A nanobody against an mRNA interferase, replacement by replacement

The starting design was a 126-residue nanobody, modelled against strands and neighbouring loops of an mRNA interferase from Bacteroidota. All structures and effects on binding described here were computed, not measured.

Target, possibly a single domain of the protein: MVTKPFEIYLANLNQKKGHEVGKTRPVVVVHSQLIEGLLTTSMICPITTQLSSATLLRVHIPFQDAATTGLSGPSDVIVDQIRSIDNQRLIKKLGELPSAQAEQLQKNLQTILAV

Starting binder: QVQLQESGGGLVQAGGSLRLSCAASERTDDIASMGWFRQGPGKEREFAAAIRWKSGSTYYADSVKGRFTISRDNDKNTVYLQMNSLKPDDTAVYYCAAALYEGDNFAFPENYVVYWGQGTQVTVSS

Predicted starting complex, target first:
Amino acid sequence: MVTKPFEIYLANLNQKKGHEVGKTRPVVVVHSQLIEGLLTTSMICPITTQLSSATLLRVHIPFQDAATTGLSGPSDVIVDQIRSIDNQRLIKKLGELPSAQAEQLQKNLQTILAV
Amino acid sequence: QVQLQESGGGLVQAGGSLRLSCAASERTDDIASMGWFRQGPGKEREFAAAIRWKSGSTYYADSVKGRFTISRDNDKNTVYLQMNSLKPDDTAVYYCAAALYEGDNFAFPENYVVYWGQGTQVTVSS
């Protein structure tokens, strides 16, 4: 399995600890295309329907993009819960993040990671 | 791997009733909701009914509201579709479906379905 940047998958995030986001839910792939096919893991950010006004830690995905994203309603990418997961946790591709939100996600990640 | 097994399909006259069953083989703790889609002759597959597994909340397509009732038996990992007042337009292959994710306020979208049954034919004669 080869994941590409900004693809959206349904993923099993069970066995969480503390305030980590868990359960089966959508995730967006955030690793560089330069490492496609090199790893058996993917770097992802979880997606939630619990919307927030926090602009740095969230990237909003409006419902009007549902044909592209495969999401059934308005959602937020949870930027600060970036993590690496085994590709075996990926269940099904739902779609892709639109370019505007992908650009915003890259900017937010760069800021949070101080790069 | 979850397998879904439908039963209860068949031939019925207009105005009649049928009850479909769908049993899940295992690992139902991952299932968020279950439901039914149907595909009539020459038509695209369409949503019919769904039930949220934990809450028991139900959702119906407008074309079946008031005539179809979805229910569940958590102990048997089974959902049922009671179909009353059947019409020739209800003729279709009925597919049981299970989704592993549901949003806060959404119906049972086909894109979230992970497990499909093989389908059972329902034929309503005039």

Residues are numbered sequentially along each chain, not by an antibody scheme. The binder met the target through CDR3, its third binding loop. Binder Tyr101 lay against target Leu10, Arg25 and Pro26, and binder Val114 against target Ile91, all in strands. Binder Asn111 and Val113 made hydrogen bonds around target Lys92. Toward the target's loops, binder Asp104 bonded to Thr49 and Gln50, while binder Pro109 and Tyr112 rested on Ser72. Below, every replaced residue belongs to the binder, and the residues it touched belong to the target.

Trial 1 was Gly103Tyr + Glu110Asp. Gly103 had only grazed target Thr49, and Glu110 had grazed Lys92. This form of the binder was predicted to grip the target far less tightly than the start, and was dropped. It had no reliable pose from which to read contacts. A bulky ring may not have fitted in place of glycine, but the shorter acid could also have been responsible.

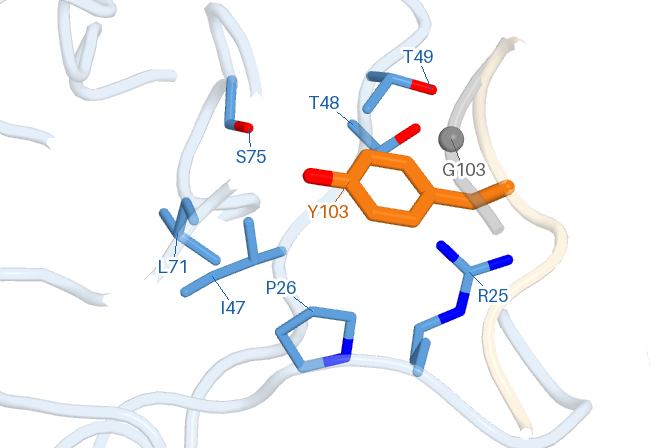
Gly103Tyr is laid onto the earlier design's pose, with the old residue gray, the new side chain orange, and target residues including Pro26, Thr49 and Leu71 blue. The close-ups each come from a single predicted structure, whose polar contacts are dashed; the description keeps to bonds found in a majority of the models.

Trial 2 was Gly103Asp + Phe106Thr. Gly103 sat at the edge of target Thr49, and Phe106 had no lasting contact. With these installed, the nanobody was expected to be a superior binder, and it became the best design so far. Asp103 formed a hydrogen bond to target Ser72 and Thr106 brushed the same serine, although binder Asp104 lost its bond to Thr49. A carboxylate is a good acceptor for a serine hydroxyl, which plausibly helped, but removing the phenylalanine may have contributed too.

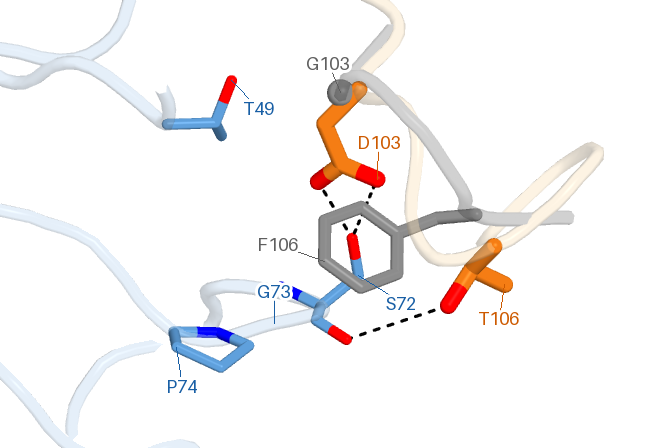
Gly103Asp + Phe106Thr is shown with target Thr49, Ser72, Gly73 and Pro74.

Trial 3 was Tyr101Arg + Tyr112Phe. Tyr101 had covered target Leu10, Arg25 and Pro26. Tyr112 had lain against Leu71, Ser72 and Leu94, bonding to both the backbone and side chain of Ser72. The variant's computed affinity declined steeply relative to the best design so far, and it was discarded. Its placement was uncertain. Arginine would have brought a positive charge close to target Arg25, and phenylalanine lacks tyrosine's hydrogen-bonding hydroxyl, so either could have done the harm.

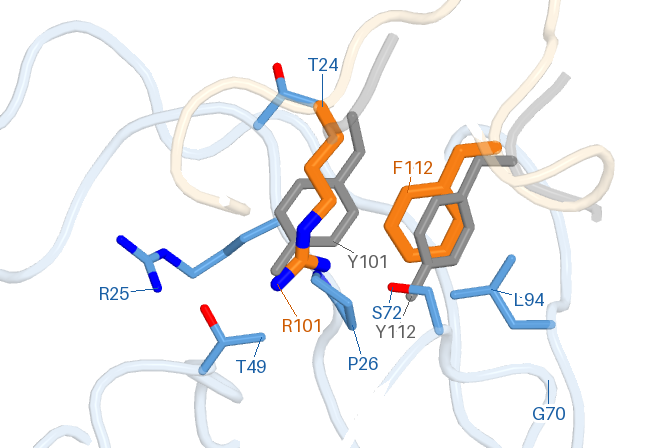
Tyr101Arg + Tyr112Phe is shown with target residues including Arg25, Pro26, Ser72 and Leu94.

Trial 4 was Asn111Lys + Tyr112Trp. Asn111 had bonded to the backbone of target Gly70 and Leu94, and through its own backbone to Lys92, while Tyr112 spanned Leu71, Ser72 and Leu94. With this pair, predicted affinity fell sharply, and neither replacement was kept. No dependable pose emerged. Lysine cannot copy a short amide that both donates and accepts hydrogen bonds, and tryptophan may have been too broad for the tyrosine's place.

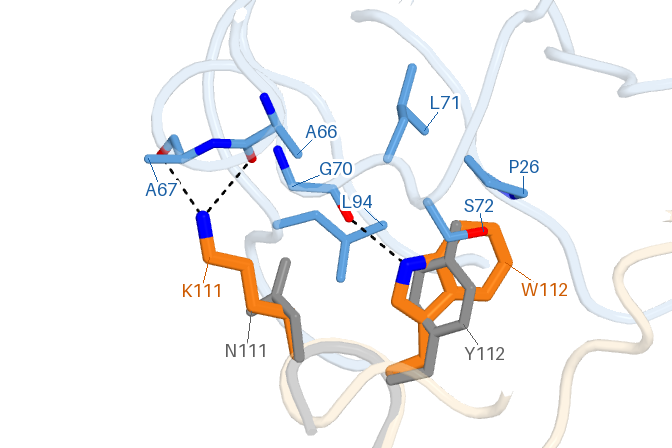
Asn111Lys + Tyr112Trp is shown near target Gly70, Leu71, Ser72 and Leu94.

Trial 5 was Leu100Trp + Tyr112Asn. Leu100 had lightly touched target Leu10, Thr24 and Ile91, and Tyr112 still held its place at Ser72. The best design so far was predicted to remain much the better binder, and it stayed. The variant could not be placed with confidence. Every pair that removed Tyr112 had now fared badly, suggesting that its ring and hydroxyl mattered together, though it was never replaced alone.

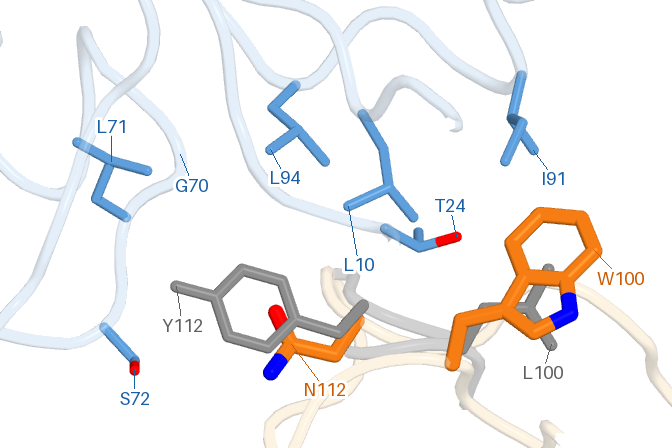
Leu100Trp + Tyr112Asn is laid onto the earlier design's pose near target Leu10, Ser72, Ile91 and Leu94.

Trial 6 was Leu100Ile + Pro109Val. Leu100 had skimmed target Leu10, Thr24 and Ile91, and Pro109 had rested on Ser72. Modelled with the target, the variant was seemingly a weaker binder and was set aside. Ile100 sat more snugly on the same strand residues, Val109 kept the serine contact, and binder Thr106 gained packing and a hydrogen bond there. However, binder Tyr112 lost its packing against Leu71. That loss, or the loss of proline's rigidity, may have outweighed the gains; added contacts did not guarantee a better prediction.

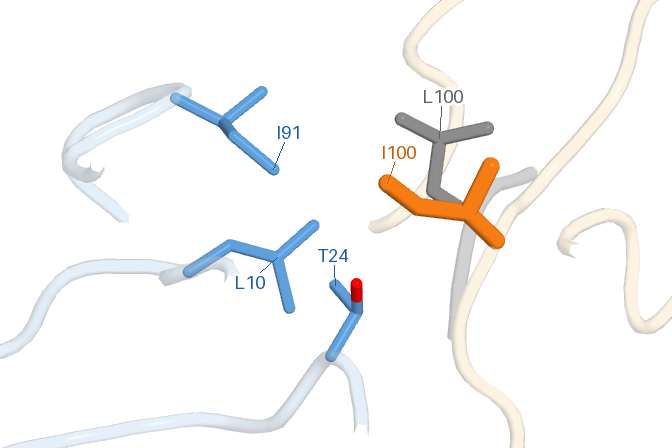
Leu100Ile is shown with target Leu10, Thr24 and Ile91.

Trial 7 was Asn105Tyr + Ala107Tyr. Asn105 had leaned on target Gly73, while Ala107 had no regular partner. This form was predicted to grip more tightly and became the best design so far. Tyr105 spread across Thr49, Ser72, Gly73 and Pro74 and bonded to the Pro74 backbone, whereas Tyr107 found no steady contact. Binder Tyr101 also reached Thr24, and binder Pro109 eased off Ser72. Tyr105 was the likelier contributor, since glycine and proline can offer a ring a shallow surface to lie on, but this trial did not separate the replacements.

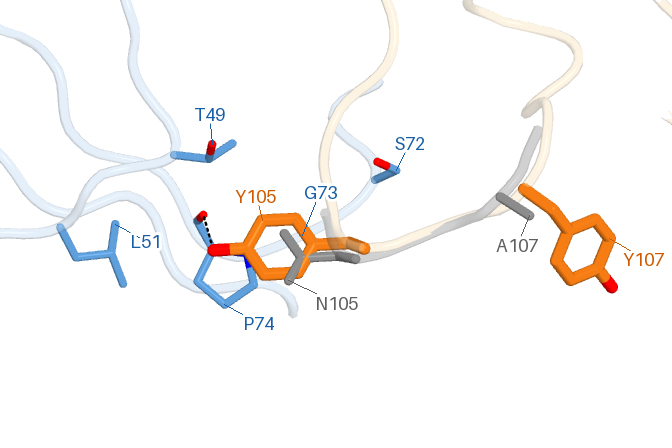
Asn105Tyr + Ala107Tyr is shown with target Thr49, Leu51, Ser72, Gly73 and Pro74.

Trial 8 was Asp29Asn + Leu100Thr. Asp29, in CDR1, had made no consistent contact, and Leu100 by now rested against target Ile91. With these installed, the nanobody was expected to be an inferior binder, so both were dropped. Asn29 likewise found no partner, and Thr100 only brushed Leu10, Thr24 and Ile91. The smaller, more polar threonine probably covered this largely hydrophobic patch less well, although an effect of the lost charge could not be excluded.

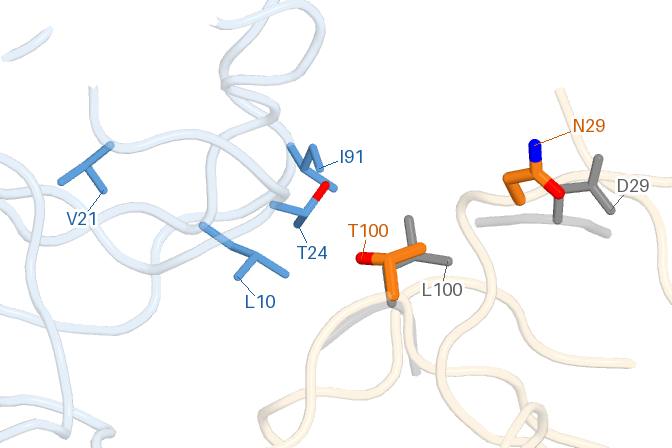
Asp29Asn + Leu100Thr is shown with target Leu10, Val21, Thr24 and Ile91.

Trial 9 was Tyr105Asn + Val114Thr. Tyr105 had bridged target Thr49 and the loop from Ser72 to Pro74, and Val114 had pressed on Ile91. In silico, affinity declined greatly relative to the best design so far, which was retained. Asn105 offered just a hydrogen bond to Ser72, and Thr114 made only glancing contact with Leu10 and Ile91. Both replacements traded nonpolar surface for polar groups, and the lost packing probably explained the decline.

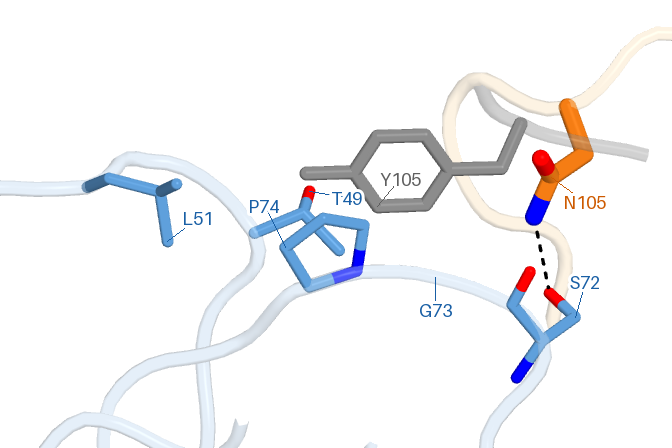
Tyr105Asn is shown with target Thr49, Leu51, Ser72, Gly73 and Pro74.

Trial 10 was Thr106Asn + Pro109Tyr. Each old residue had scarcely reached target Ser72. With this pair, predicted affinity rose, and both replacements were carried forward. Asn106 remained marginal, but Tyr109 settled against Leu71 and Ser72. Binder Asp103 gained packing on Thr49, while binder Tyr101 gave up Thr24. The larger ring plausibly filled space along the target loop that proline had left open, though its share of the gain was not isolated.

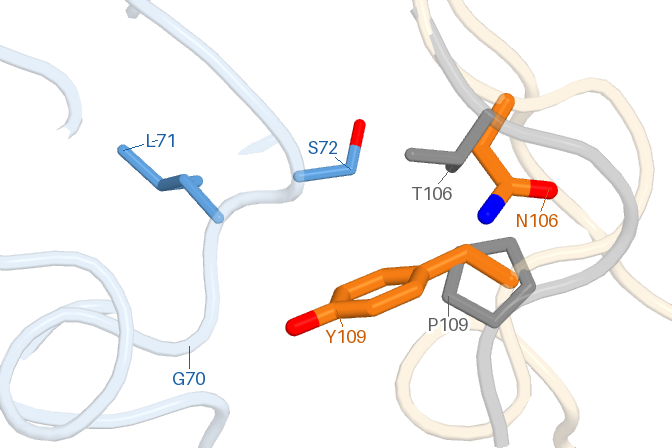
Thr106Asn + Pro109Tyr is shown with target Gly70, Leu71 and Ser72.

Trial 11 was Asn106Gly + Tyr109Pro. Asn106 had grazed target Ser72, and Tyr109 had covered Leu71 and Ser72. The best design so far was predicted to remain the better binder and was kept. Gly106 had no stable contact, and Pro109 reached only Ser72. Binder Asp104 gained a hold on Thr49 and binder Tyr107 on Ser72, but binder Leu100 loosened from Ile91 and binder Tyr105 from Ser72. The result fitted a useful role for Tyr109, although glycine may also have made CDR3 too flexible.

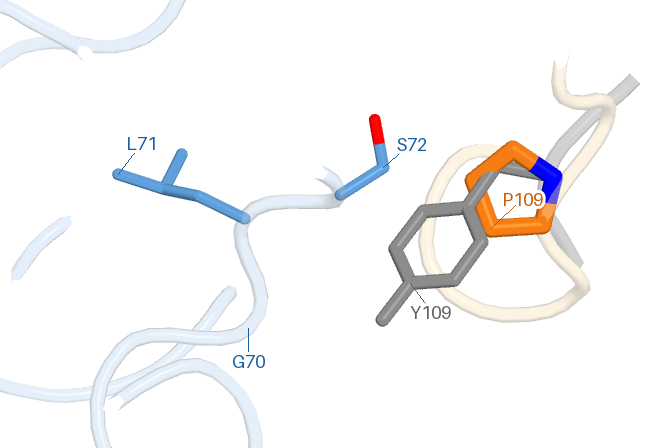
Tyr109Pro is shown with target Gly70, Leu71 and Ser72.

Trial 12 was Tyr101Trp + Tyr105Met. Tyr101 had sat on target Leu10, Arg25 and Pro26, and Tyr105 on Thr49 and Ser72 through Pro74. In the modelled complex the variant seemed a weaker binder, and it was not adopted. Trp101 kept the old partners and added Thr49. Met105 touched Phe63, Gly73 and Pro74 but lacked the backbone hydrogen bond. Binder Leu100 and Asp103 shifted partners, and binder Tyr112 lost packing on Ser72. The missing bond or the disturbed neighbours could have accounted for the drop.

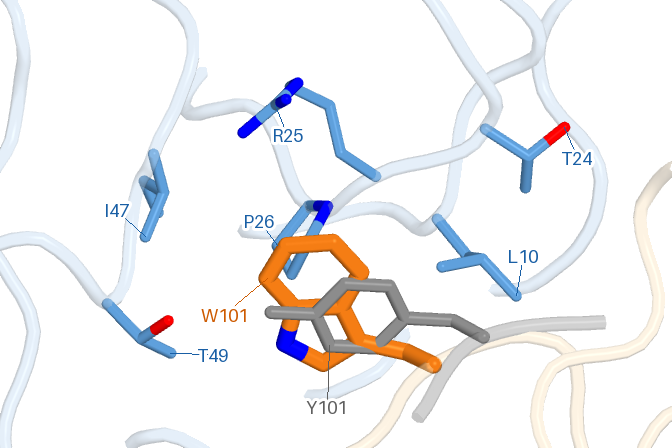
Tyr101Trp is shown near target Leu10, Arg25, Pro26 and Thr49.

Trial 13 was Tyr105Gln + Val113Trp. Tyr105 had lain across the target loops and bonded to Pro74, while Val113 had bonded through its backbone to Lys92. This form was predicted to grip far less tightly and was discarded. With no trustworthy pose, the cause remained open. Glutamine lacks a broad ring, and a bulky tryptophan could have displaced the backbone that met Lys92.

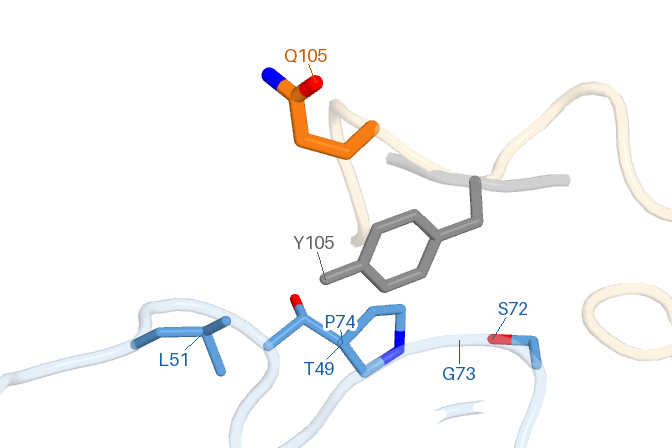
Tyr105Gln is shown with target Thr49, Leu51, Ser72, Gly73 and Pro74.

Trial 14 was Asp103Val + Asn111Arg. Asp103 had touched target Thr49 and bonded to Ser72, and Asn111 had linked Gly70, Lys92 and Leu94. With these installed, the nanobody was expected to be a markedly inferior binder, and neither was kept. Its position on the target was unresolved. Valine's side chain cannot form hydrogen bonds, and arginine, like lysine earlier, may have been too long for the asparagine's site or repelled by target Lys92.

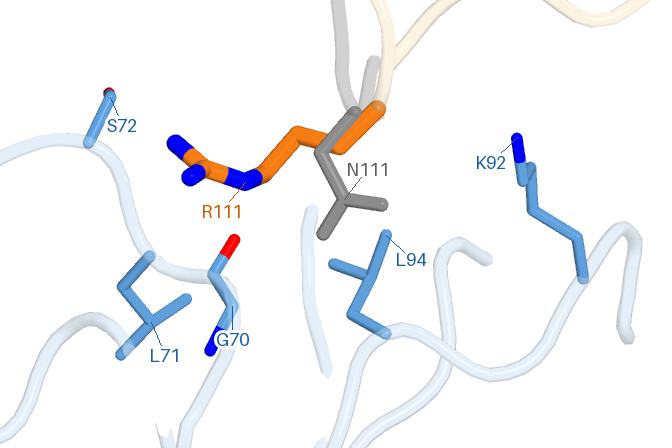
Asn111Arg is shown with target Gly70, Leu71, Ser72, Lys92 and Leu94.

Trial 15 was Leu100Arg + Tyr105Lys. Leu100 had rested on target Ile91, and Tyr105 on Thr49, Ser72, Gly73 and Pro74. With this pair, computed affinity fell a long way, leaving the best design so far unchanged. Arg100 still reached Ile91 and binder Tyr101 regained Thr24, but Lys105 merely skimmed Pro74. Losing the ring's packing and hydrogen bond was the likeliest cause, perhaps worsened by the added positive charge.

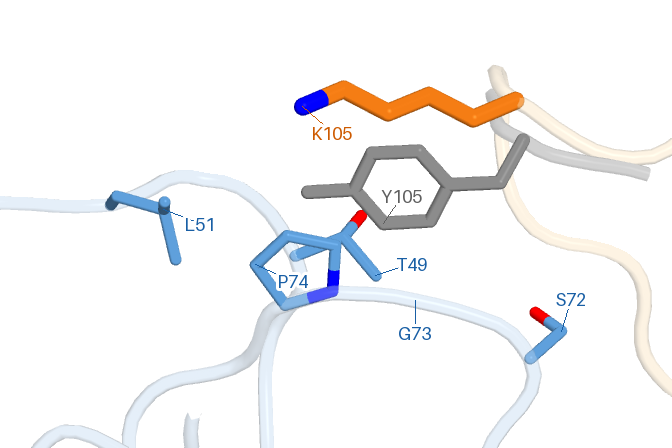
Tyr105Lys is shown with target Thr49, Leu51, Ser72, Gly73 and Pro74.

The best design overall came from trial 10 and differed from the start by Gly103Asp + Asn105Tyr + Phe106Asn + Ala107Tyr + Pro109Tyr. It was predicted to bind far better than the starting design, with a confidently modelled interface.

Final binder: QVQLQESGGGLVQAGGSLRLSCAASERTDDIASMGWFRQGPGKEREFAAAIRWKSGSTYYADSVKGRFTISRDNDKNTVYLQMNSLKPDDTAVYYCAAALYEDDYNYFYENYVVYWGQGTQVTVSS

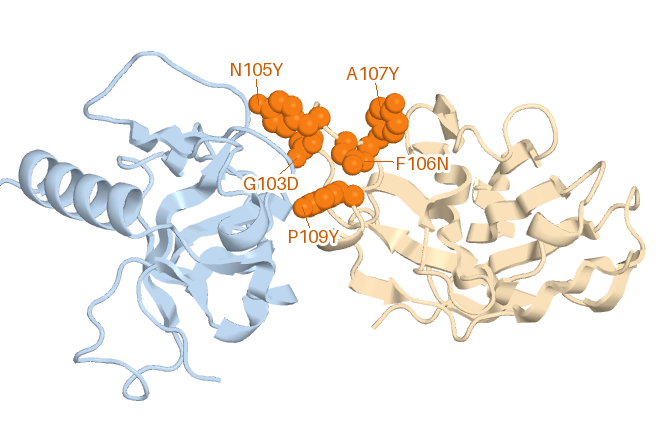
The whole final complex is shown with the target pale blue, the binder pale orange, and side chains that differ from the start as orange spheres.

The predictions favored a CDR3 that covered the target loop from Gly70 to Pro74 with rings and hydrogen bonds. On the binder, that meant Tyr105 across target Thr49 and Pro74, Tyr109 against Leu71 and Ser72, and Asp103 and Tyr112 both bonded to Ser72. On the target's strands, they favored keeping binder Tyr101 over Leu10, Arg25 and Pro26, hydrophobic Leu100 and Val114 against Ile91, and compact Asn111 and Val113 making their bonds around Lys92. Binder positions 106 and 107 contributed little direct contact.

The predictions disfavored pairs that removed binder Tyr105 or Tyr112, put threonine in place of the hydrophobic residues facing target Ile91, or introduced lysine or arginine at binder positions 100, 101, 105 or 111. Because replacements always came in pairs, each preference for a single position remained an inference.